# Point mutants of a minibinder against Streptomyces very short patch repair endonuclease

Target, the endonuclease or possibly one domain of it: MSRIRGRDTAPEVKVRRELHRRGLRYRVNFKPVPTLKRTVDIAFTRQRVAVLIDGCFWHGCPEHFRPAKGERREFWAAKVAENQRRDQDSTRAFTSAGWIVLRFWEHADPVEVADQIEDEVIRRSVSRRSPSERPCR

Starting minibinder, 83 residues: GEEEEEEIMKIYREAMRRRHEMIRELDERYGEKLGDEYDEFHSVLARIMIKVARELTIEELKEFLDVIDEIREEALKVFEENR

Here is the predicted structure of the unmutated complex.
Amino acid sequence: MSRIRGRDTAPEVKVRRELHRRGLRYRVNFKPVPTLKRTVDIAFTRQRVAVLIDGCFWHGCPEHFRPAKGERREFWAAKVAENQRRDQDSTRAFTSAGWIVLRFWEHADPVEVADQIEDEVIRRSVSRRSPSERPCR
Amino acid sequence: GEEEEEEIMKIYREAMRRRHEMIRELDERYGEKLGDEYDEFHSVLARIMIKVARELTIEELKEFLDVIDEIREEALKVFEENR
């Protein structure tokens, strides 16, 4: 049942709102690997941090996924399995291209998700301190 | 090195915790009353914190925690006085 009376936003929008409140800059619906037709929900391109917010139903969340019954059971189980395989394949491709991939369920607390994203972005920013930039002494 | 990076991240996480508490406190008290200046303040501060984490020595970063506390105190005063 949809919520009618108040603002209801997509889970990735809640996370983006939190990141925006923190002043962080990112791209949305970005393709980390140009030759692959797969996008991520949020990308920090300089740090190569890619973020995906997975829907509980389509990706088989252990806490919220309810299997269908009867003939529809096998159809939807196959759809979820296919999505999980695609998740693994795309994550492997992104990682091979040098990206850190963070995946969160849509039910995750947006503040906690943003904390983890910010931590990784800063870690990657700090790691870019080059030894060649150290003073000669 | 990896030990230096871990210490930087430890200090930055503390700075982040202090800043996020300030954000939560201001949002709870003044959220719907705050405008573009509030968004700009946080955007500038975020950019400063990233630059600080990349460029300051560990000793300077520890001093920056006190600066965050001072920023929080002044921000609370300014918004309270201008409500």

The target site joins two helical stretches. One carries Arg17, His20, Arg21 and Arg22 and leads into a loop of Gly23, Leu24 and Arg25. The other presents acidic Asp115, Glu118 and Asp119, then Ile122, Arg123, Ser125, Val126, Ser127 and Arg129. The binder meets this surface with helices 1 and 2.

All complexes are modeled, and the binding outcomes drawn from them are predictions rather than measurements. Each mutant is made from and compared with the running best, initially the starting design.

## p.Arg19Met

This helix 1 mutation is predicted to be damaging. Binder Arg19 hydrogen-bonds to the backbone of target Arg22, which a methionine side chain cannot do. That loss may be responsible, although the mutant cannot be placed reliably on the target.

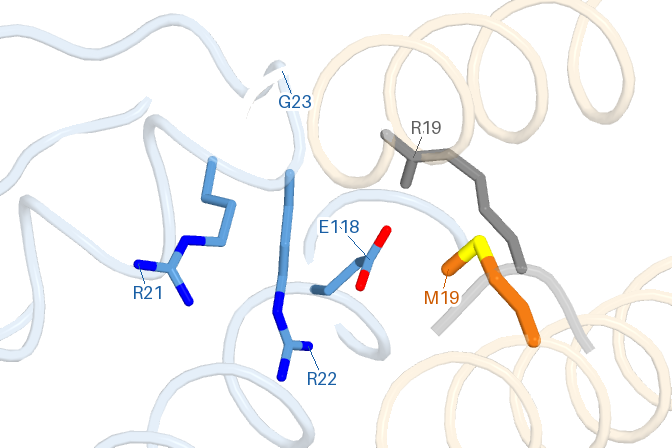
Binder p.Arg19Met, with the old side chain gray, the new one orange and target Arg21, Arg22, Gly23 and Glu118 blue. Each close-up shows one of several predicted models, with close polar atoms joined by dashes; the description keeps to bonds found in a majority of the models.

## p.Arg13Tyr

Computed binding goes down with tyrosine at this helix 1 position. Binder Arg13 forms a salt bridge with target Asp119 while lying near the like-charged Arg123. The mutant's pose is uncertain, but the bridge seems worth more than any relief from repulsion.

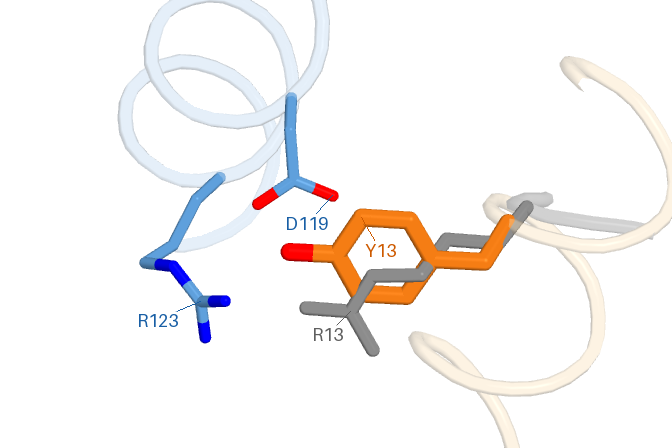
Binder p.Arg13Tyr, laid onto the earlier design's pose, with target Asp119 and Arg123.

## p.Glu5Arg

Charge reversal early in helix 1 is predicted to be tolerated, and the starting design stays. Both side chains rest against target Val126 and Ser127, suggesting that packing matters more here than charge.

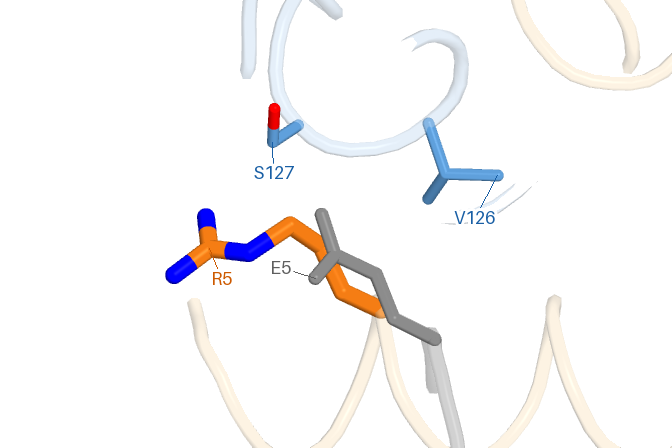
Binder p.Glu5Arg beside target Val126 and Ser127.

## p.Arg54Lys

Predicted affinity holds steady with this helix 2 mutation, which is not kept. Lysine preserves the packing against target Ser125, but lies near the positive target Arg46, and the backbone hydrogen bond to Arg129 is lost.

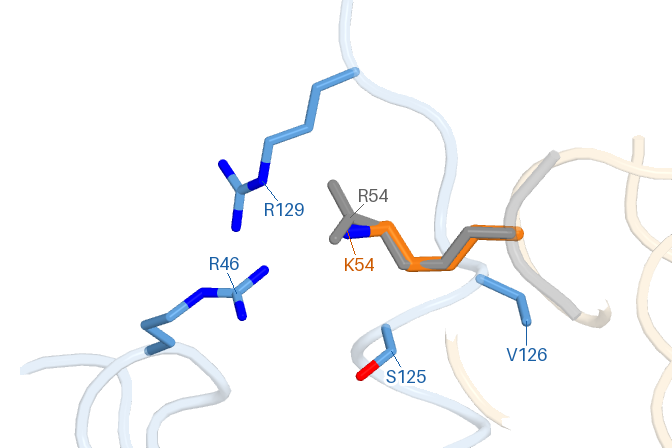
Binder p.Arg54Lys with target Arg46, Ser125, Val126 and Arg129.

## p.Ala53Ile

Enlarging this helix 2 residue leaves computed binding about level, so alanine remains. Binder Ala53 only grazes target Ile122, Val126 and Arg129. Isoleucine packs against the first two and makes a backbone hydrogen bond to Arg129, yet the closer contact brings no evident benefit.

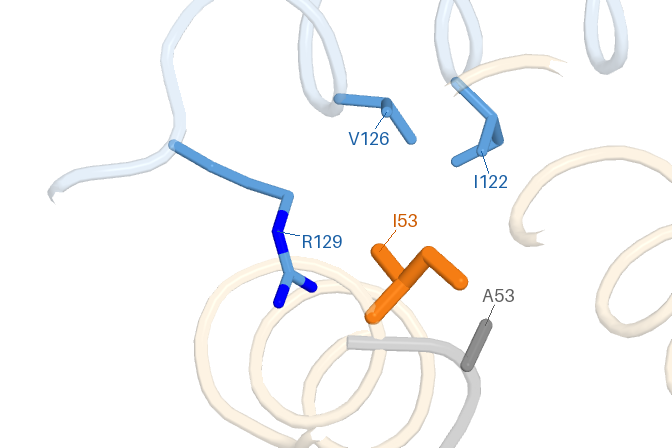
Binder p.Ala53Ile with target Ile122, Val126 and Arg129.

## p.Met9Asp

Predicted affinity falls with this helix 1 mutation. Binder Met9 lies across target Asp119, Ile122 and Arg123, and no dependable pose emerges for the mutant. A short, charged aspartate probably covers Ile122 poorly and may repel Asp119.

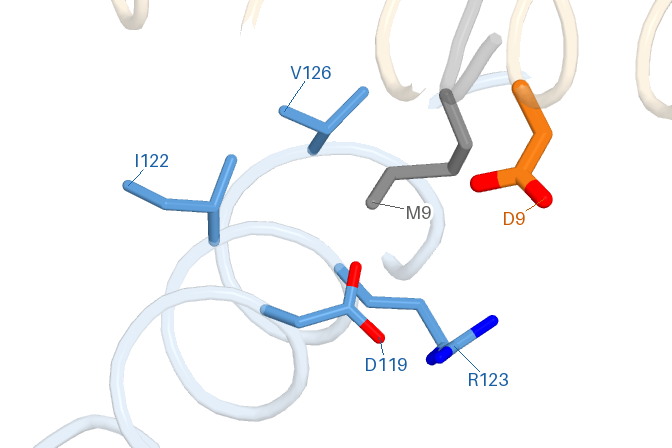
Binder p.Met9Asp with target Asp119, Ile122, Arg123 and Val126.

## p.Arg54Leu

Leucine here in helix 2 is predicted to be advantageous, and the mutant becomes the running best. It keeps arginine's contacts with target Ser125 and Arg129 and adds packing against Val126, which plausibly prefers a nonpolar partner to arginine or lysine. Elsewhere, binder Met9 reaches the same valine, and binder Asp39 gains salt bridges to target Arg17 and Arg21.

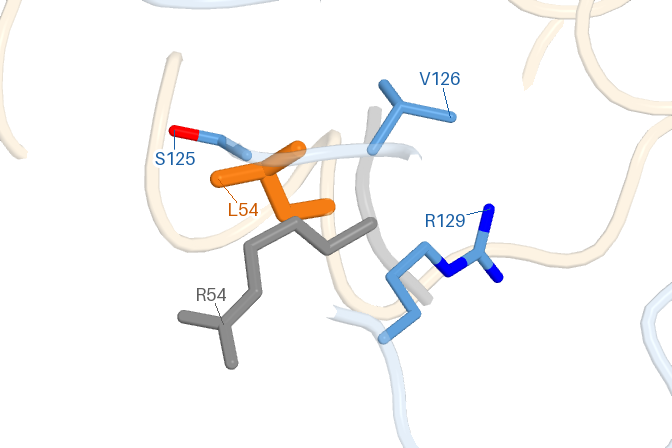
Binder p.Arg54Leu beside target Ser125, Val126 and Arg129.

## p.Ser43Lys

With this helix 2 mutation, computed binding goes down. Binder Ser43 hydrogen-bonds to target Arg25 and to both the backbone and side chain of target His20. Lysine merely leans on target His20 and Arg21. A small hydroxyl group likely suits this basic patch better than another long, positive side chain.

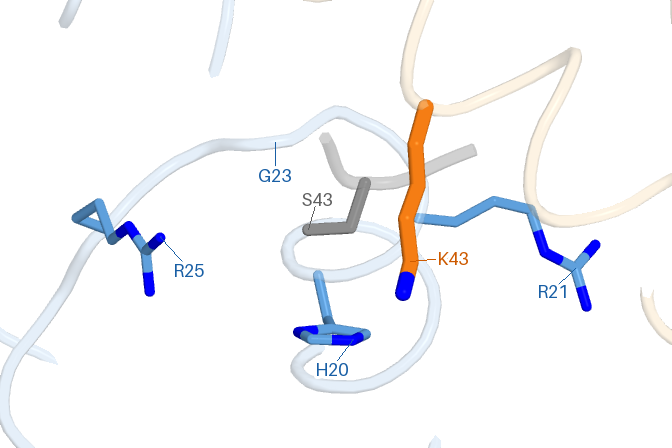
Binder p.Ser43Lys with target His20, Arg21, Gly23 and Arg25.

## p.Ile58Tyr

Tyrosine in helix 3 is predicted to be damaging. Neither residue touches the target consistently, so the effect is presumably indirect. Despite some new packing elsewhere, binder Met16 and Arg19 lose contacts with target Glu118, and binder Leu54 leaves target Ser125.

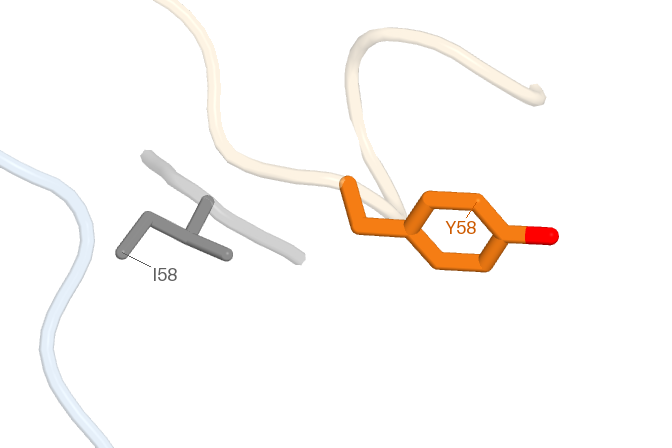
Binder p.Ile58Tyr, with the old binder laid onto the new pose and no target residue close enough to draw.

## p.Tyr38Ile

Predicted affinity is about unchanged by this helix 2 mutation, and tyrosine is retained. Binder Tyr38 brushes target Arg21, whereas isoleucine has no lasting contact. The pose shifts: binder Asp27 and Asp39 lose salt bridges to target Arg21 and Arg17, respectively, while binder Tyr12 and Ser43 gain contacts that may compensate.

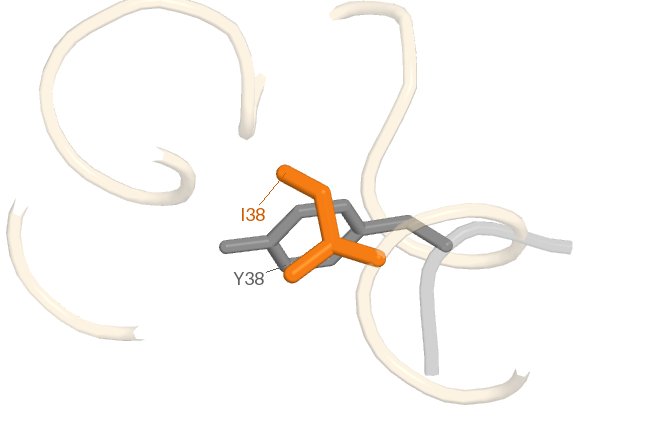
Binder p.Tyr38Ile, with the old binder laid onto the new pose and no target residue within drawing range.

## p.Ile8Ala

Computed binding goes down sharply when this helix 1 residue is shortened. Binder Ile8 sits against target Val126, and the alanine mutant has no well-defined placement. A methyl group is probably too small to maintain that hydrophobic contact.

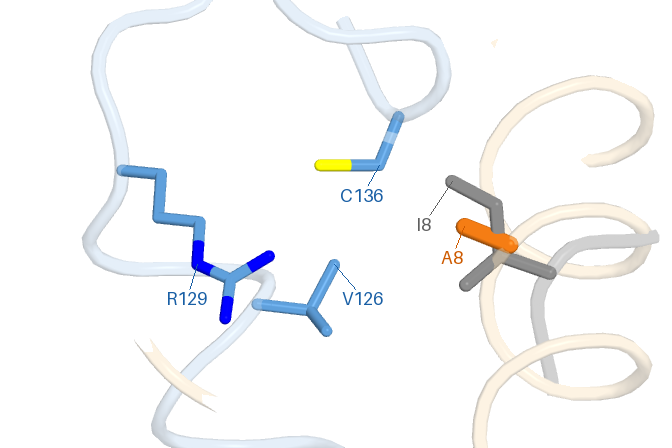
Binder p.Ile8Ala with target Val126, Arg129 and Cys136.

## p.His20Arg

This mutation in binder helix 1 is predicted to be tolerated but is not carried forward. The histidine only skims target Arg22 and Val111. Arginine forms a salt bridge with target Glu118, but approaches the positive Arg22, and binder Arg19 loses its own bridge to that glutamate. These changes may cancel.

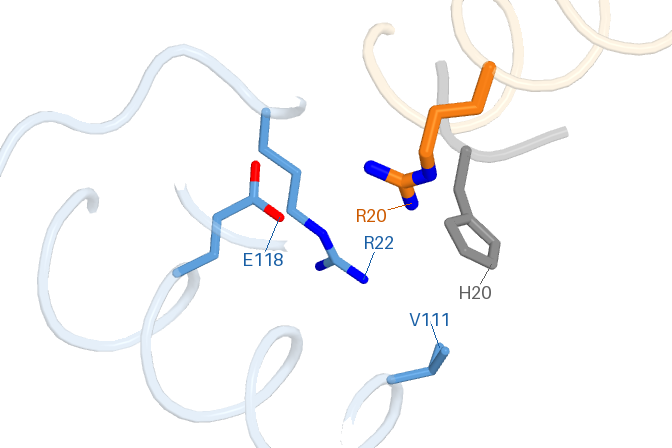
Binder p.His20Arg with target Arg22, Val111 and Glu118.

## p.Ala46Gly

Predicted affinity rises, and this helix 2 glycine joins Leu54 in the running best. Alanine presses against target Arg22, whereas glycine scarcely meets Arg22 and Gly23. Binder Tyr12 gains packing against target Glu118, and binder Ala53 a backbone hydrogen bond to target Arg129, while binder Ser43 and Arg47 lose some contacts. Glycine usually costs helix stability, but here it may let the helix settle more comfortably against the target.

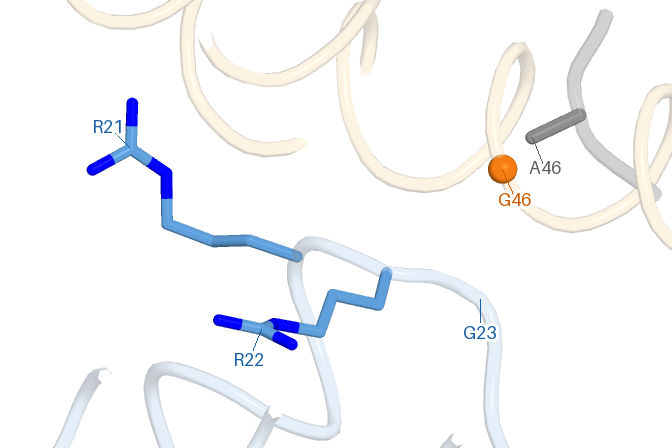
Binder p.Ala46Gly beside target Arg21, Arg22 and Gly23.

## p.Gly46Leu

Leucine at the same position is predicted to be severely damaging. Glycine lies just within reach of target Arg22 and Gly23, and the mutant complex cannot be modeled with confidence. The order of glycine, then alanine, then leucine suggests that there is little room for a side chain.

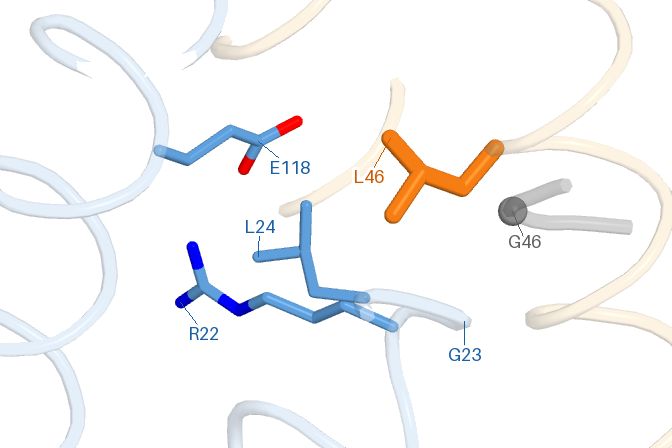
Binder p.Gly46Leu with target Arg22, Gly23, Leu24 and Glu118.

## p.His20Asn

Computed binding goes up greatly, making this helix 1 mutant the running best. Binder His20, which in this background rests against target Arg22, gives way to an asparagine that hydrogen-bonds to target Asp115. Binder Met16 also gains packing against that aspartate. A compact, neutral amide appears to engage a partner that neither histidine nor arginine does.

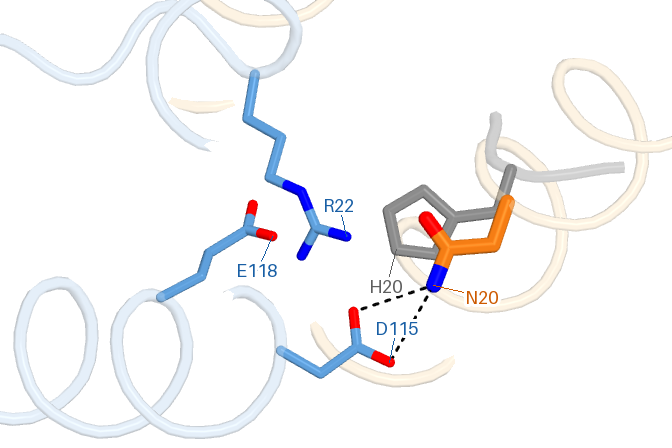
Binder p.His20Asn with target Arg22, Asp115 and Glu118.

## p.Leu54Arg

When arginine returns to this helix 2 position, predicted affinity falls. Contacts with target Ser125 and Arg129 persist, but packing against Val126 disappears, as does the salt bridge from binder Asp39 to target Arg17. This again points to a preference for a nonpolar side chain.

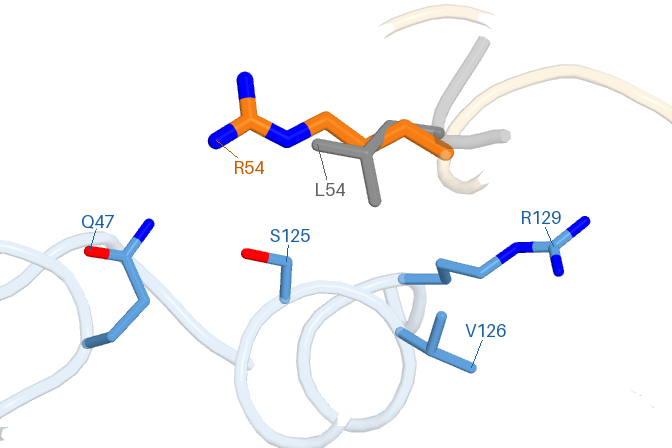
Binder p.Leu54Arg with target Gln47, Ser125, Val126 and Arg129.

## p.Arg47Ser

This helix 2 mutation is predicted to be tolerated, leaving the running best in place. Binder Arg47 contacts target Gly23 but sits near the positive Arg25, while serine hardly reaches either. Reduced repulsion may offset the lost packing.

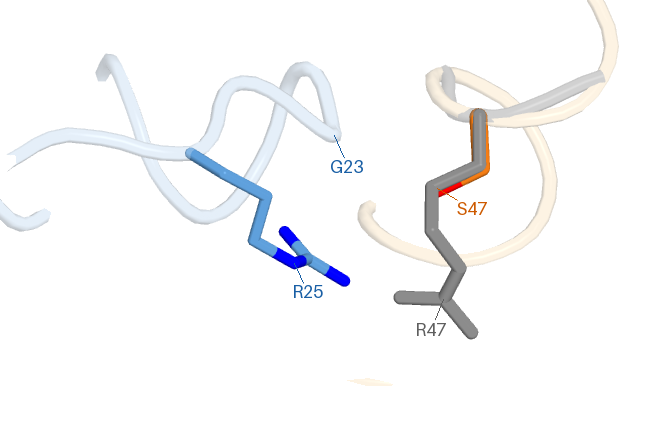
Binder p.Arg47Ser beside target Gly23 and Arg25.

## p.Glu4Tyr

Computed binding stays about the same, and this helix 1 mutation is not adopted. Neither glutamate nor tyrosine makes a stable contact with the target, consistent with a position outside the interface.

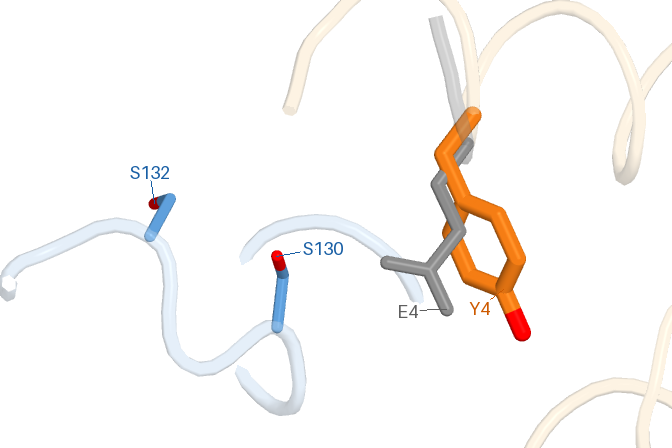
Binder p.Glu4Tyr with target Ser130 and Ser132.

## p.His20Asn, p.Ala46Gly and p.Arg54Leu together

The best design overall carries these three mutations, and its predicted affinity is far above that of the start. Its interface is modeled with confidence.

Final sequence: GEEEEEEIMKIYREAMRRRNEMIRELDERYGEKLGDEYDEFHSVLGRIMIKVALELTIEELKEFLDVIDEIREEALKVFEENR

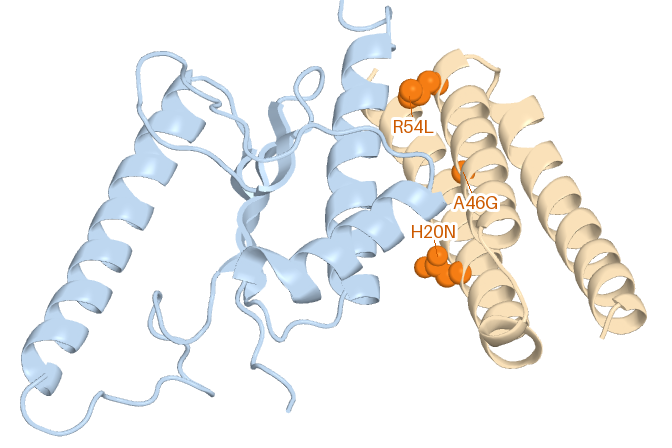
The final complex, with the target pale blue, the binder pale orange and side chains that differ from the start as orange spheres.

The predictions favor a binder that covers target Ile122 and Val126 with substantial nonpolar side chains, particularly Ile8, Met9 and Leu54. Binder Tyr12 and Ile50 also pack there, although neither is tested. Along the target's acidic stretch, they favor hydrogen-bond donors and positive charge: binder Asn20 for Asp115, Arg13 for Asp119, and Arg19 near Glu118 and Arg22. Opposite target His20 to Arg25, they favor small residues, with serine at binder position 43 and glycine at 46, while binder Asp27 and Asp39 pair with the nearby target arginines.

The changes predicted to be damaging are shortening Ile8, placing aspartate at 9 or a basic residue at 54, replacing Arg13 or Arg19 with the neutral residues tried, and adding bulk at 43, 46 or even the noncontacting 58. Binder positions 4, 5, 38, 47 and 53 accept the substitutions tested without a computed gain.